# Side-chain swaps in a nanobody designed against a DUF2958 protein

The target is a DUF2958 domain-containing protein from Undibacterium sp. KW1.

Target sequence: MQQQNKLIEAVAARLKDYPLYSQEDSAGNPMIAARLFNAAGSGTWYLSEFDGERIAFGYVTGLDYDEWGYVDLQEMAAIQFSGWHCIEVDLHFTPCRFLDLPPST

Starting nanobody, numbered sequentially rather than by an antibody scheme: EVQLVESGGGLVQPGGSLRLSCTTSTSGGILNSMGWYRQAPGKQRELVASISVLGSTKYADSMKGRFTISRDNARNTVFLEMNNLTTEDTAVYYCNARLTTGHKEAEDYWGQGTQVTVSS

Predicted structure:
Amino acid sequence: MQQQNKLIEAVAARLKDYPLYSQEDSAGNPMIAARLFNAAGSGTWYLSEFDGERIAFGYVTGLDYDEWGYVDLQEMAAIQFSGWHCIEVDLHFTPCRFLDLPPST
Amino acid sequence: EVQLVESGGGLVQPGGSLRLSCTTSTSGGILNSMGWYRQAPGKQRELVASISVLGSTKYADSMKGRFTISRDNARNTVFLEMNNLTTEDTAVYYCNARLTTGHKEAEDYWGQGTQVTVSS
């Protein structure tokens, strides 16, 4: 319960200036203000926009496809591995433009 | 409107090499990935290789490291280096681009195809 609130609160703080649709005119190179990752497995989510409550827009990598899409942060905050919430906010991520992100491997 | 322009196909001897290229416009869309599919007569179109906008690559298992995909982000161009070609690589090769437009679900876009023929 408390860890779900911490994930969403951290993302909301990082994306407070980027509501949904605010970066549609970025020519495929929006600011990325948050990175989430699965501490128990694969998956990285680079978030560019957030509605403040539940739905973010971002780029997922490290799974079957690398793709832009909507992300339900309440569902992500509920994901557990062995009873622990395994989706975490990268506290060391420095906001940058999407195309300046490090290459995926 | 999304347009894909392919080049580099042709006739080559077994054991030979070819380099395919494809340039895409992304006007109004966010590029997710580009890649190559192929279709031989009587067969279904199959993945050859894809590369994401951040550089992650995926290859069909059957390519056995003979093919290499790369891209030039500055021009939205993807390349496929094909080495040690055999007659079983004969097919039409299609460029693919996968774009997200208007914050909608990603969609596939296709080139018209370029013929690769491997023959003695």

All structures and outcomes here are computed predictions, not measurements.

Variant 1. N32K changes the binder's Asn32, in CDR1, which rests against the target's Glu67 and hydrogen-bonds to the backbone of Trp68. The result is a large predicted loss, and the starting design remains the running best. No reliable binding pose emerges. Lysine might seem a natural partner for glutamate, but it probably cannot reproduce the short amide's bond to the backbone.

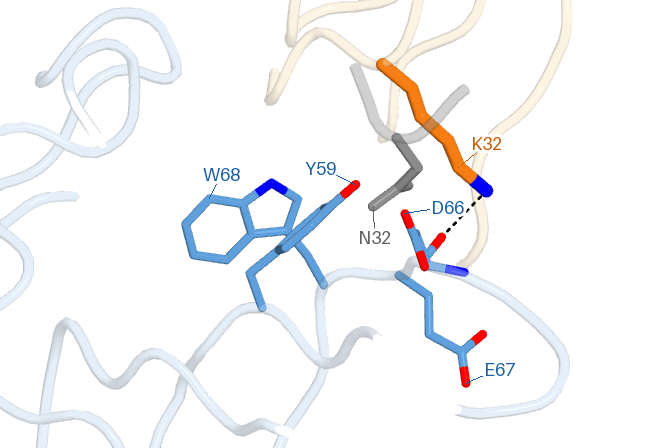
N32K beside target Tyr59, Asp66, Glu67 and Trp68, with the old side chain gray, the new one orange and target residues blue. Here and below, any dashes link polar atoms that lie close in one sampled model; the text follows the consensus of the predictions, so the two can differ.

Variant 2. N32R replaces the same asparagine, with its contacts to target Glu67 and Trp68, by arginine. By the model, this variant is far less likely to bind, and its placement is again uncertain. Both long, positive side chains fare badly, which suggests that fit matters more here than complementing the nearby charge.

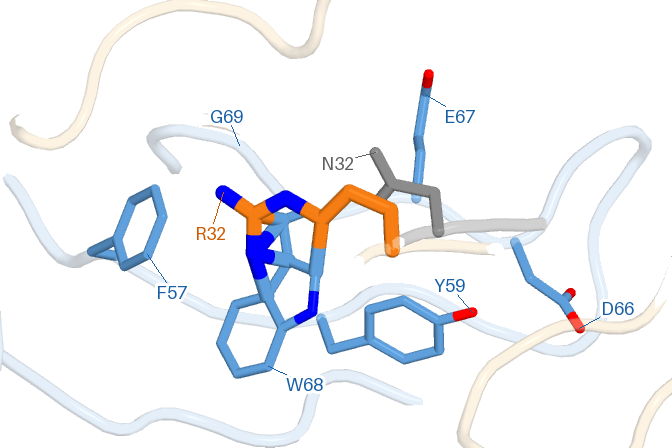
N32R with target Phe57, Tyr59 and Asp66 through Gly69.

Variant 3. L54W enlarges the binder's Leu54, in CDR2, which lies against target Tyr59, Phe98 and Leu101 and forms a backbone-to-backbone hydrogen bond with Ser104. The swap is predicted to impair binding severely. The model cannot settle on a complex, so any explanation is tentative, but tryptophan's fused rings may be too large for this hydrophobic patch.

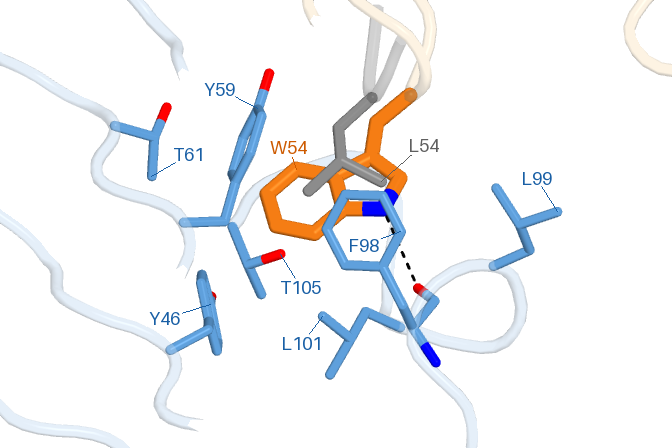
L54W among target residues including Tyr59, Phe98 and Leu101.

Variant 4. S56Q lengthens Ser56, a CDR2 residue that only grazes the target's Asp66, Ser104 and Thr105. Predicted binding is essentially unchanged, and the swap is not kept. Glutamine reaches far enough to lean on Asp66, while the binder's Leu54 slips away from target Phe98. The two effects may cancel, or both may be minor.

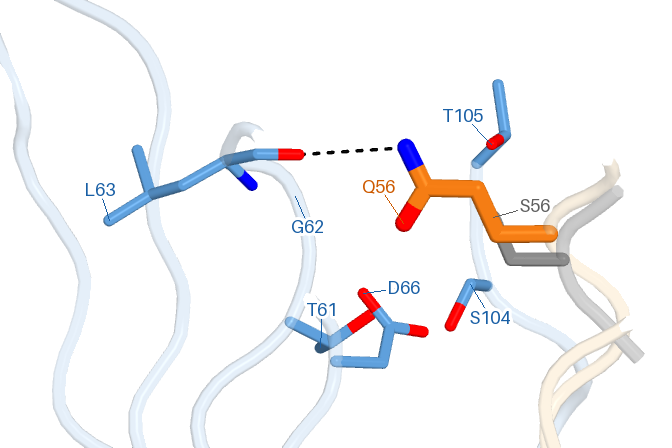
S56Q near target residues including Asp66, Ser104 and Thr105.

Variant 5. H103N alters the binder's His103, in CDR3. The histidine sits among target Tyr21, Glu24, Glu49 and Phe57, hydrogen-bonding to Glu49 and, through its backbone, to Tyr70. The modelled interface comes out about even, so histidine stays. Asparagine makes no lasting contact, and the binder's Ser52 and Leu54 lose their hydrogen bonds to the target. However, binder Ile30 now meets target Phe57, Thr100 bonds to the backbone of target Trp68, and Lys104 settles against target Tyr70. These adjustments plausibly compensate, so a residue with many contacts need not be indispensable.

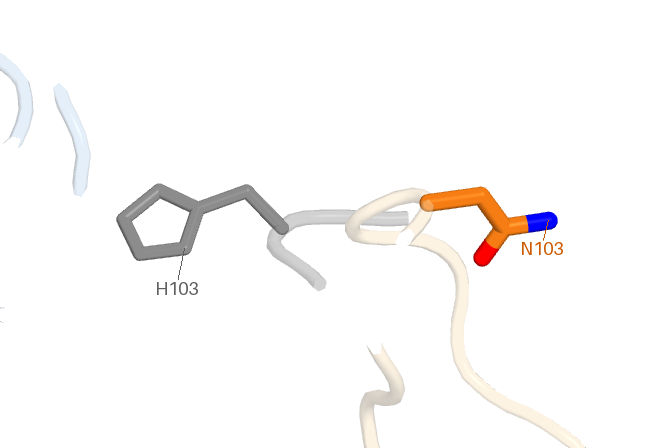
H103N, with the old binder laid onto the new pose and no target residue close enough to be drawn.

Variant 6. G55F adds a ring at Gly55 in CDR2, where the binder just brushes target Ser104. The modelled interface deteriorates. Phenylalanine finds no steady partner, and its neighbour Leu54 loses both its contact with target Leu101 and its bond to Ser104. Binder Ala106 also leaves target Glu67. Binder Ile30 and Thr100 make the same gains as in variant 5, but the added bulk seems to unsettle CDR2 while contributing nothing itself.

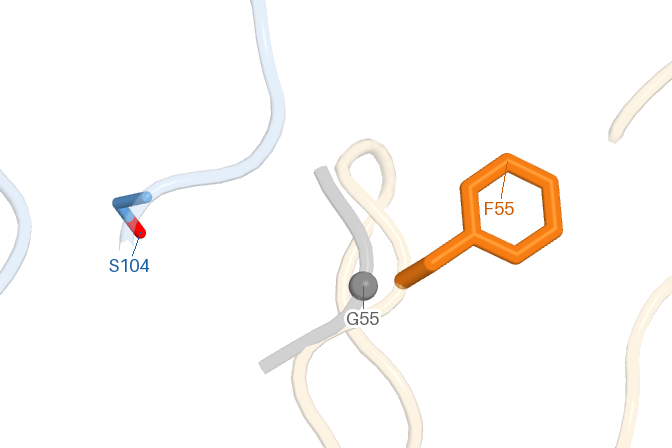
G55F beside target Ser104.

Variant 7. N32G removes the binder's Asn32 side chain, which touches target Glu67 and bonds to the Trp68 backbone. This is a predicted loss, though a smaller one than with lysine or arginine, and the pose is again unreliable. Glycine cannot crowd anything, so excess size does not explain all the results here. The asparagine itself probably contributes, most likely through its hydrogen bond.

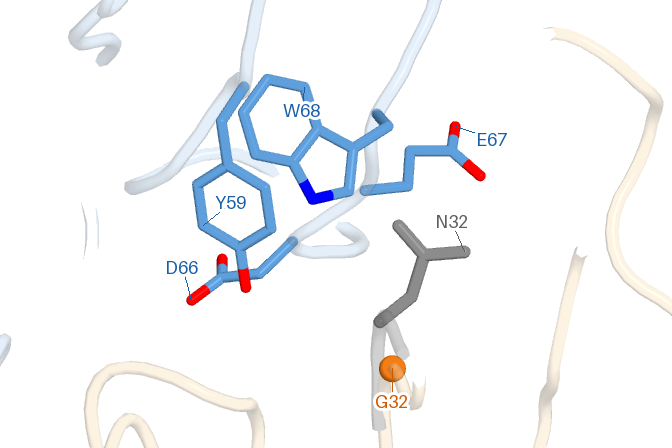
N32G with target Tyr59, Asp66, Glu67 and Trp68.

Variant 8. V53K puts lysine in place of Val53, the CDR2 residue nestled against the target's Tyr59 and Phe98. The model rates the variant much less likely to bind and offers no dependable pose. A likely reason is that a compact hydrophobic group suits these rings, whereas lysine needs more room and pays a price when its charge is shielded from water.

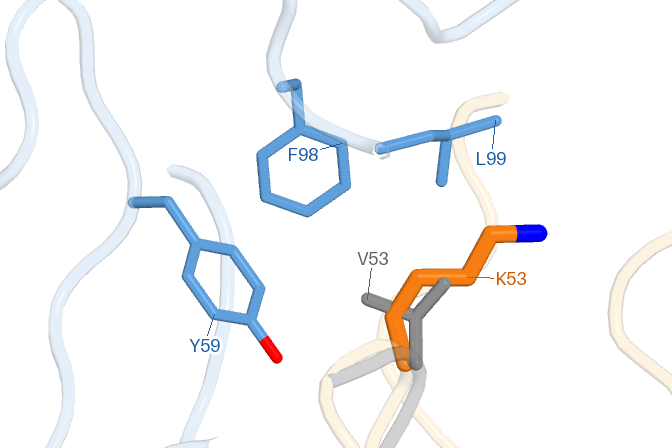
V53K facing target Tyr59, Phe98 and Leu99.

Variant 9. I30F makes Ile30 of CDR1 aromatic, at a spot where it contacts target Gly28 and Trp68. The swap brings a large predicted gain and becomes the running best. Phenylalanine keeps both contacts and extends to the target's Pro30 and Phe57, while the binder's His103 gains a hydrogen bond to target Glu24. A broad, flat ring probably covers this surface of proline and aromatic residues more fully than branched isoleucine does.

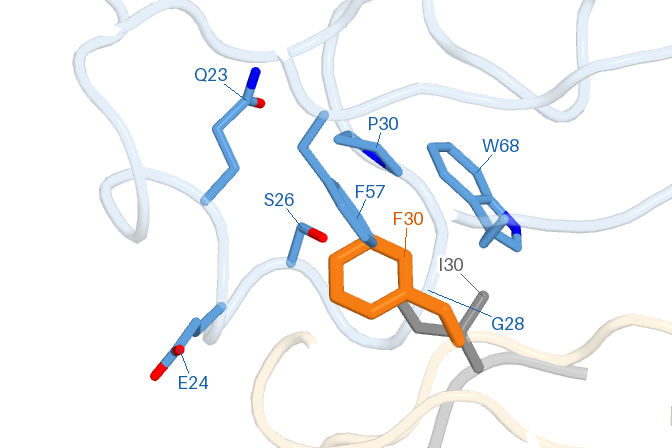
I30F among target residues including Gly28, Pro30, Phe57 and Trp68.

Variant 10. S52L, made on the I30F design, replaces a CDR2 serine that touches and hydrogen-bonds to target Asp66. The prediction hardly moves, and serine is retained. Leucine still touches Asp66 but has no hydroxyl to bond with it. Binder Leu54, Ser56 and Lys58 also lose hydrogen bonds, to target Ser104, Asp66 and Asp64 respectively, while binder His103 gains one to target Tyr70. This polar network appears to count for less than its appearance suggests.

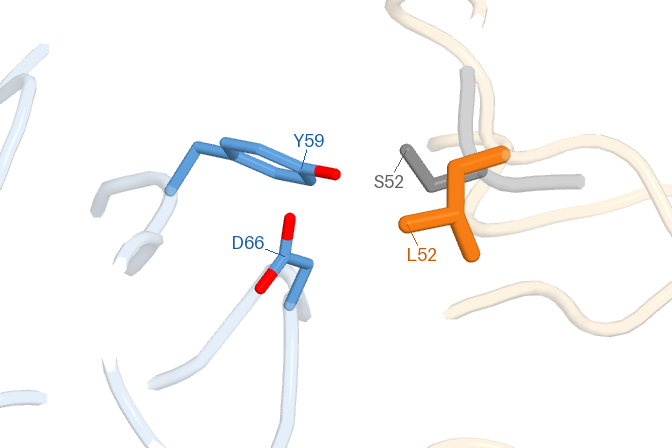
S52L next to target Tyr59 and Asp66.

Variant 11. G102Y gives a side chain to Gly102 in CDR3, which has only a glancing contact with target Glu24. The swap is predicted to improve binding and joins I30F in the running best. Tyrosine settles among target Tyr21, Glu24, Glu49 and Phe57. It hydrogen-bonds to Glu49 and the Glu24 backbone, and its own backbone bonds to Tyr70. The binder's His103 gives up its hold on both glutamates, so tyrosine has effectively taken over its site. A ring tipped with a hydroxyl seems well matched to this mix of aromatic and acidic residues.

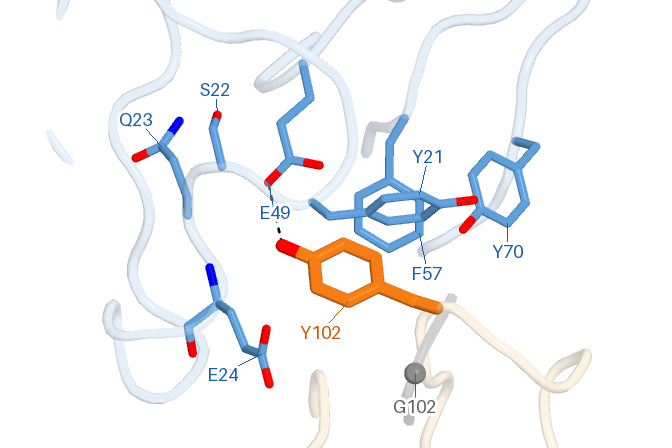
G102Y with target residues including Tyr21, Glu24, Glu49, Phe57 and Tyr70.

Variant 12. S56T, on the I30F/G102Y design, adds a methyl group to the binder's Ser56, which skims target Asp66 and Ser104. By the model, the variant is neither more nor less likely to bind, and it is set aside. Threonine hydrogen-bonds to Asp66, but binder Leu54 loses target Phe98, as it did with glutamine. A new bond at this marginal position seems to bring no net benefit.

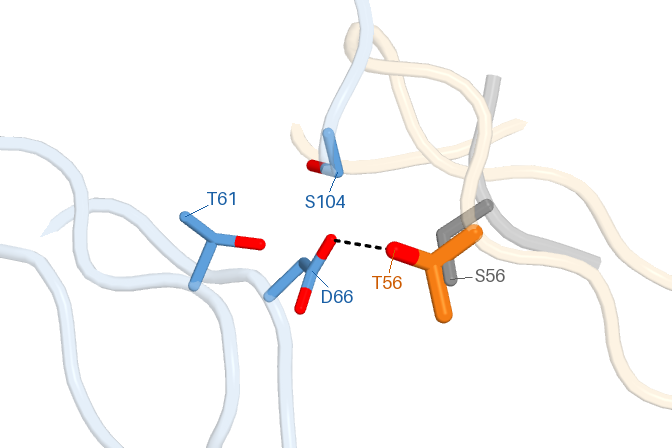
S56T near target Thr61, Asp66 and Ser104.

Variant 13. S52G strips the side chain from the binder's Ser52, which lies against target Asp66 and hydrogen-bonds to it. Predicted binding holds level, and the running best stands. Glycine makes only faint contact with target Tyr59 and Asp66, while the backbone of binder Val53 gains a bond to Tyr59. With both leucine and glycine tolerated, the serine's hydrogen bond looks dispensable.

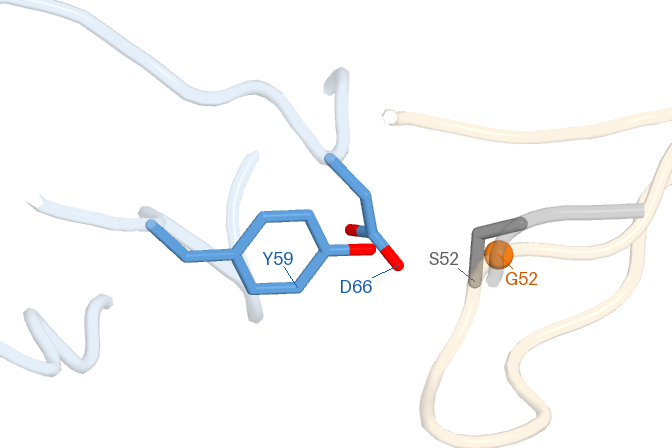
S52G beside target Tyr59 and Asp66.

Variant 14. G55A places a methyl group on the binder's Gly55, which has no consistent target contact in the running best. There is no appreciable predicted gain or loss, so glycine stays. Alanine merely grazes target Pro103. Taken with G55F, this suggests that the loop accepts a small side chain more readily than a bulky one, without profiting from it.

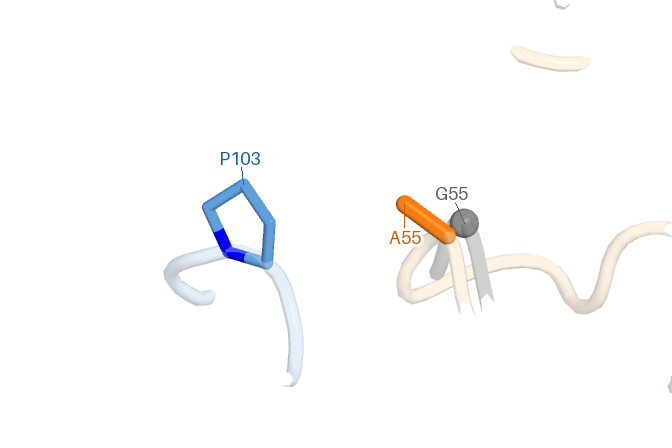
G55A near target Pro103.

Variant 15. S33T changes Ser33 in CDR1, a residue that makes no regular contact with the target. The modelled interface improves, and the swap is carried forward. Threonine itself only brushes target Asp66, but binder Asn32 now rests against target Trp68, and Asn73 in the binder's framework reaches target Leu99. The effect is probably indirect: the branched side chain may steady the loop or slightly adjust how the nanobody sits.

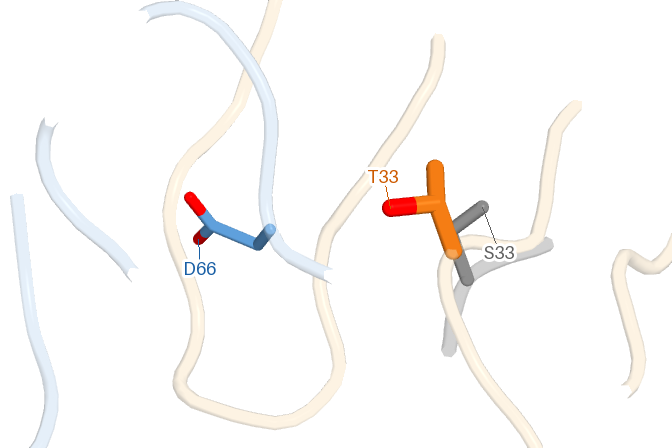
S33T beside target Asp66.

Variant 16. T100W, on the I30F/S33T/G102Y design, enlarges Thr100 in CDR3. Here the threonine contacts target Phe57 and Trp68 and hydrogen-bonds to the Trp68 backbone. A large predicted loss follows. Tryptophan preserves those interactions, but the binder's Arg98 loses its salt bridge to target Glu67, Tyr102 leaves target Tyr21, and Asn73 leaves target Leu99. Binder His103 moves in on target Tyr21, Glu49 and Phe57. The bulky ring seems to rearrange CDR3, so a swap can keep its own contacts and still cost its neighbours theirs.

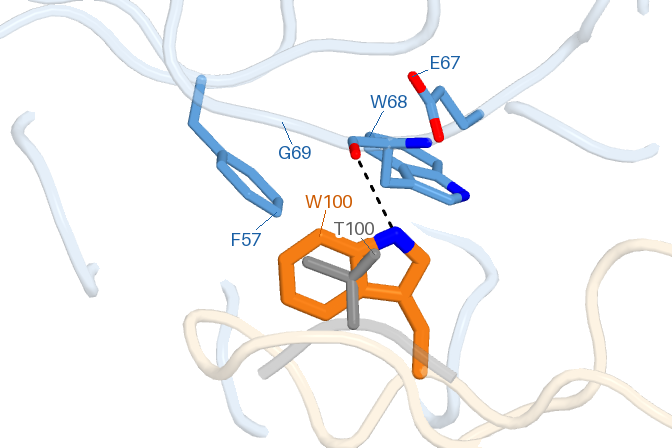
T100W with target Phe57, Glu67, Trp68 and Gly69.

Variant 17. Y102L exchanges the binder's Tyr102 for leucine. The tyrosine contacts target Tyr21, Glu24, Glu49 and Phe57 and hydrogen-bonds to Glu24, Glu49 and Tyr70. Binding is predicted to suffer, so tyrosine stays. Leucine reaches only Tyr21 and Glu24 and makes none of those bonds. Binder Phe30 picks up target Glu24 and His103 engages target Tyr21, apparently without making up the difference. Hydrophobic bulk alone seems insufficient, although this swap cannot separate the value of the ring from that of the hydroxyl.

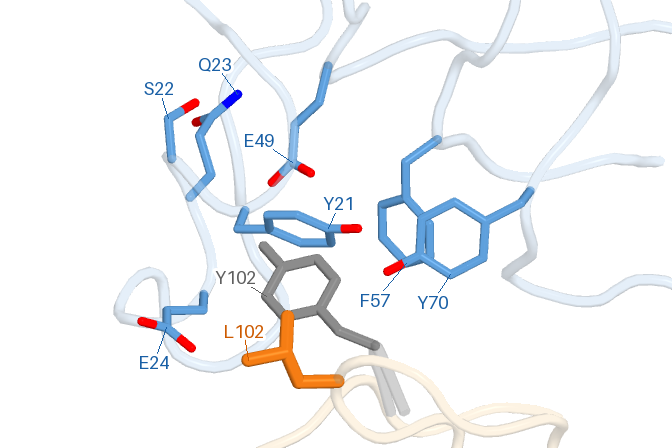
Y102L among target residues including Tyr21, Glu24, Glu49 and Phe57.

Variant 18. L54F tries phenylalanine at the binder's Leu54, which contacts target Tyr59, Phe98 and Leu101 and shares a backbone bond with Ser104. The modelled interface is about as good as before, and leucine is kept. Phenylalanine holds the same hydrophobic partners but drops the backbone bond. The patch appears to have room for a single ring, unlike the larger tryptophan tried on the starting design.

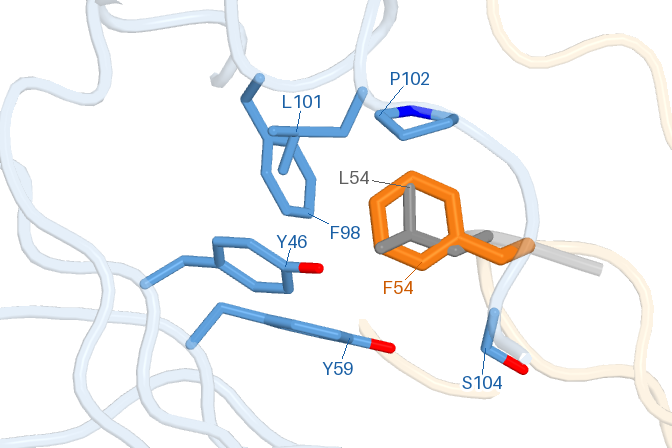
L54F with target residues including Tyr59, Phe98, Leu101 and Ser104.

Variant 19. S56A removes the hydroxyl from the binder's Ser56, which lightly touches target Asp66, Ser104 and Thr105. Predicted binding stays much the same, and the swap is not adopted. Alanine remains in slight contact with Asp66 and Ser104. Since glutamine and threonine were also neutral, this side chain probably contributes little.

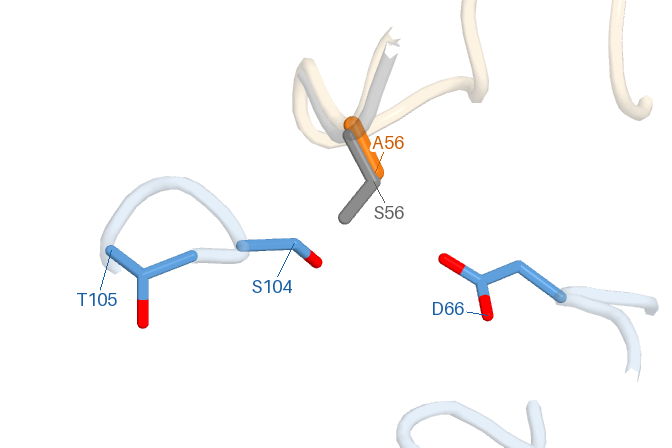
S56A near target Asp66, Ser104 and Thr105.

The overall best design is variant 15, carrying I30F/S33T/G102Y. By the model, it is far more likely to bind than the starting nanobody, and its interface is predicted with confidence.

Final sequence: EVQLVESGGGLVQPGGSLRLSCTTSTSGGFLNTMGWYRQAPGKQRELVASISVLGSTKYADSMKGRFTISRDNARNTVFLEMNNLTTEDTAVYYCNARLTTYHKEAEDYWGQGTQVTVSS

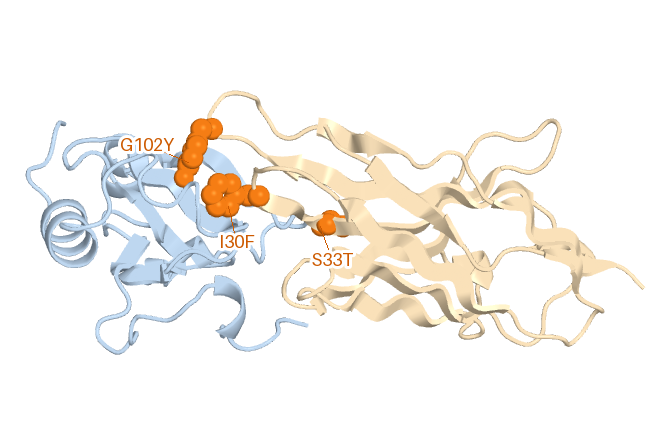
The whole final complex, with the target pale blue, the binder pale orange and the side chains that differ from the start as orange spheres.

For this target, the predictions favor aromatic side chains at two binder positions. Phenylalanine at 30 covers target Gly28, Pro30, Phe57 and Trp68, and tyrosine at 102 combines packing with hydrogen bonds around target Tyr21, Glu24, Glu49, Phe57 and Tyr70. Along the target strand bearing Glu67 and Trp68, they favor compact polar residues, Asn32 and Thr100, bonded to the backbone. The binder's Arg98 forms a salt bridge to Glu67 alongside them, though it was never swapped itself. Threonine is preferred to serine at binder position 33, probably as support. The target's Tyr59, Phe98 and Leu101 patch is best served by moderate hydrophobic groups: valine at 53, and leucine or phenylalanine at 54.

Binder positions 52 and 56, near target Asp66, tolerate varied side chains with no predicted reward. The predictions argue against lysine, arginine or glycine at 32, lysine at 53, tryptophan at 54 or 100, phenylalanine at 55 and leucine at 102. They favor added bulk only where it reaches new target surface and leaves the rest of the interface well seated.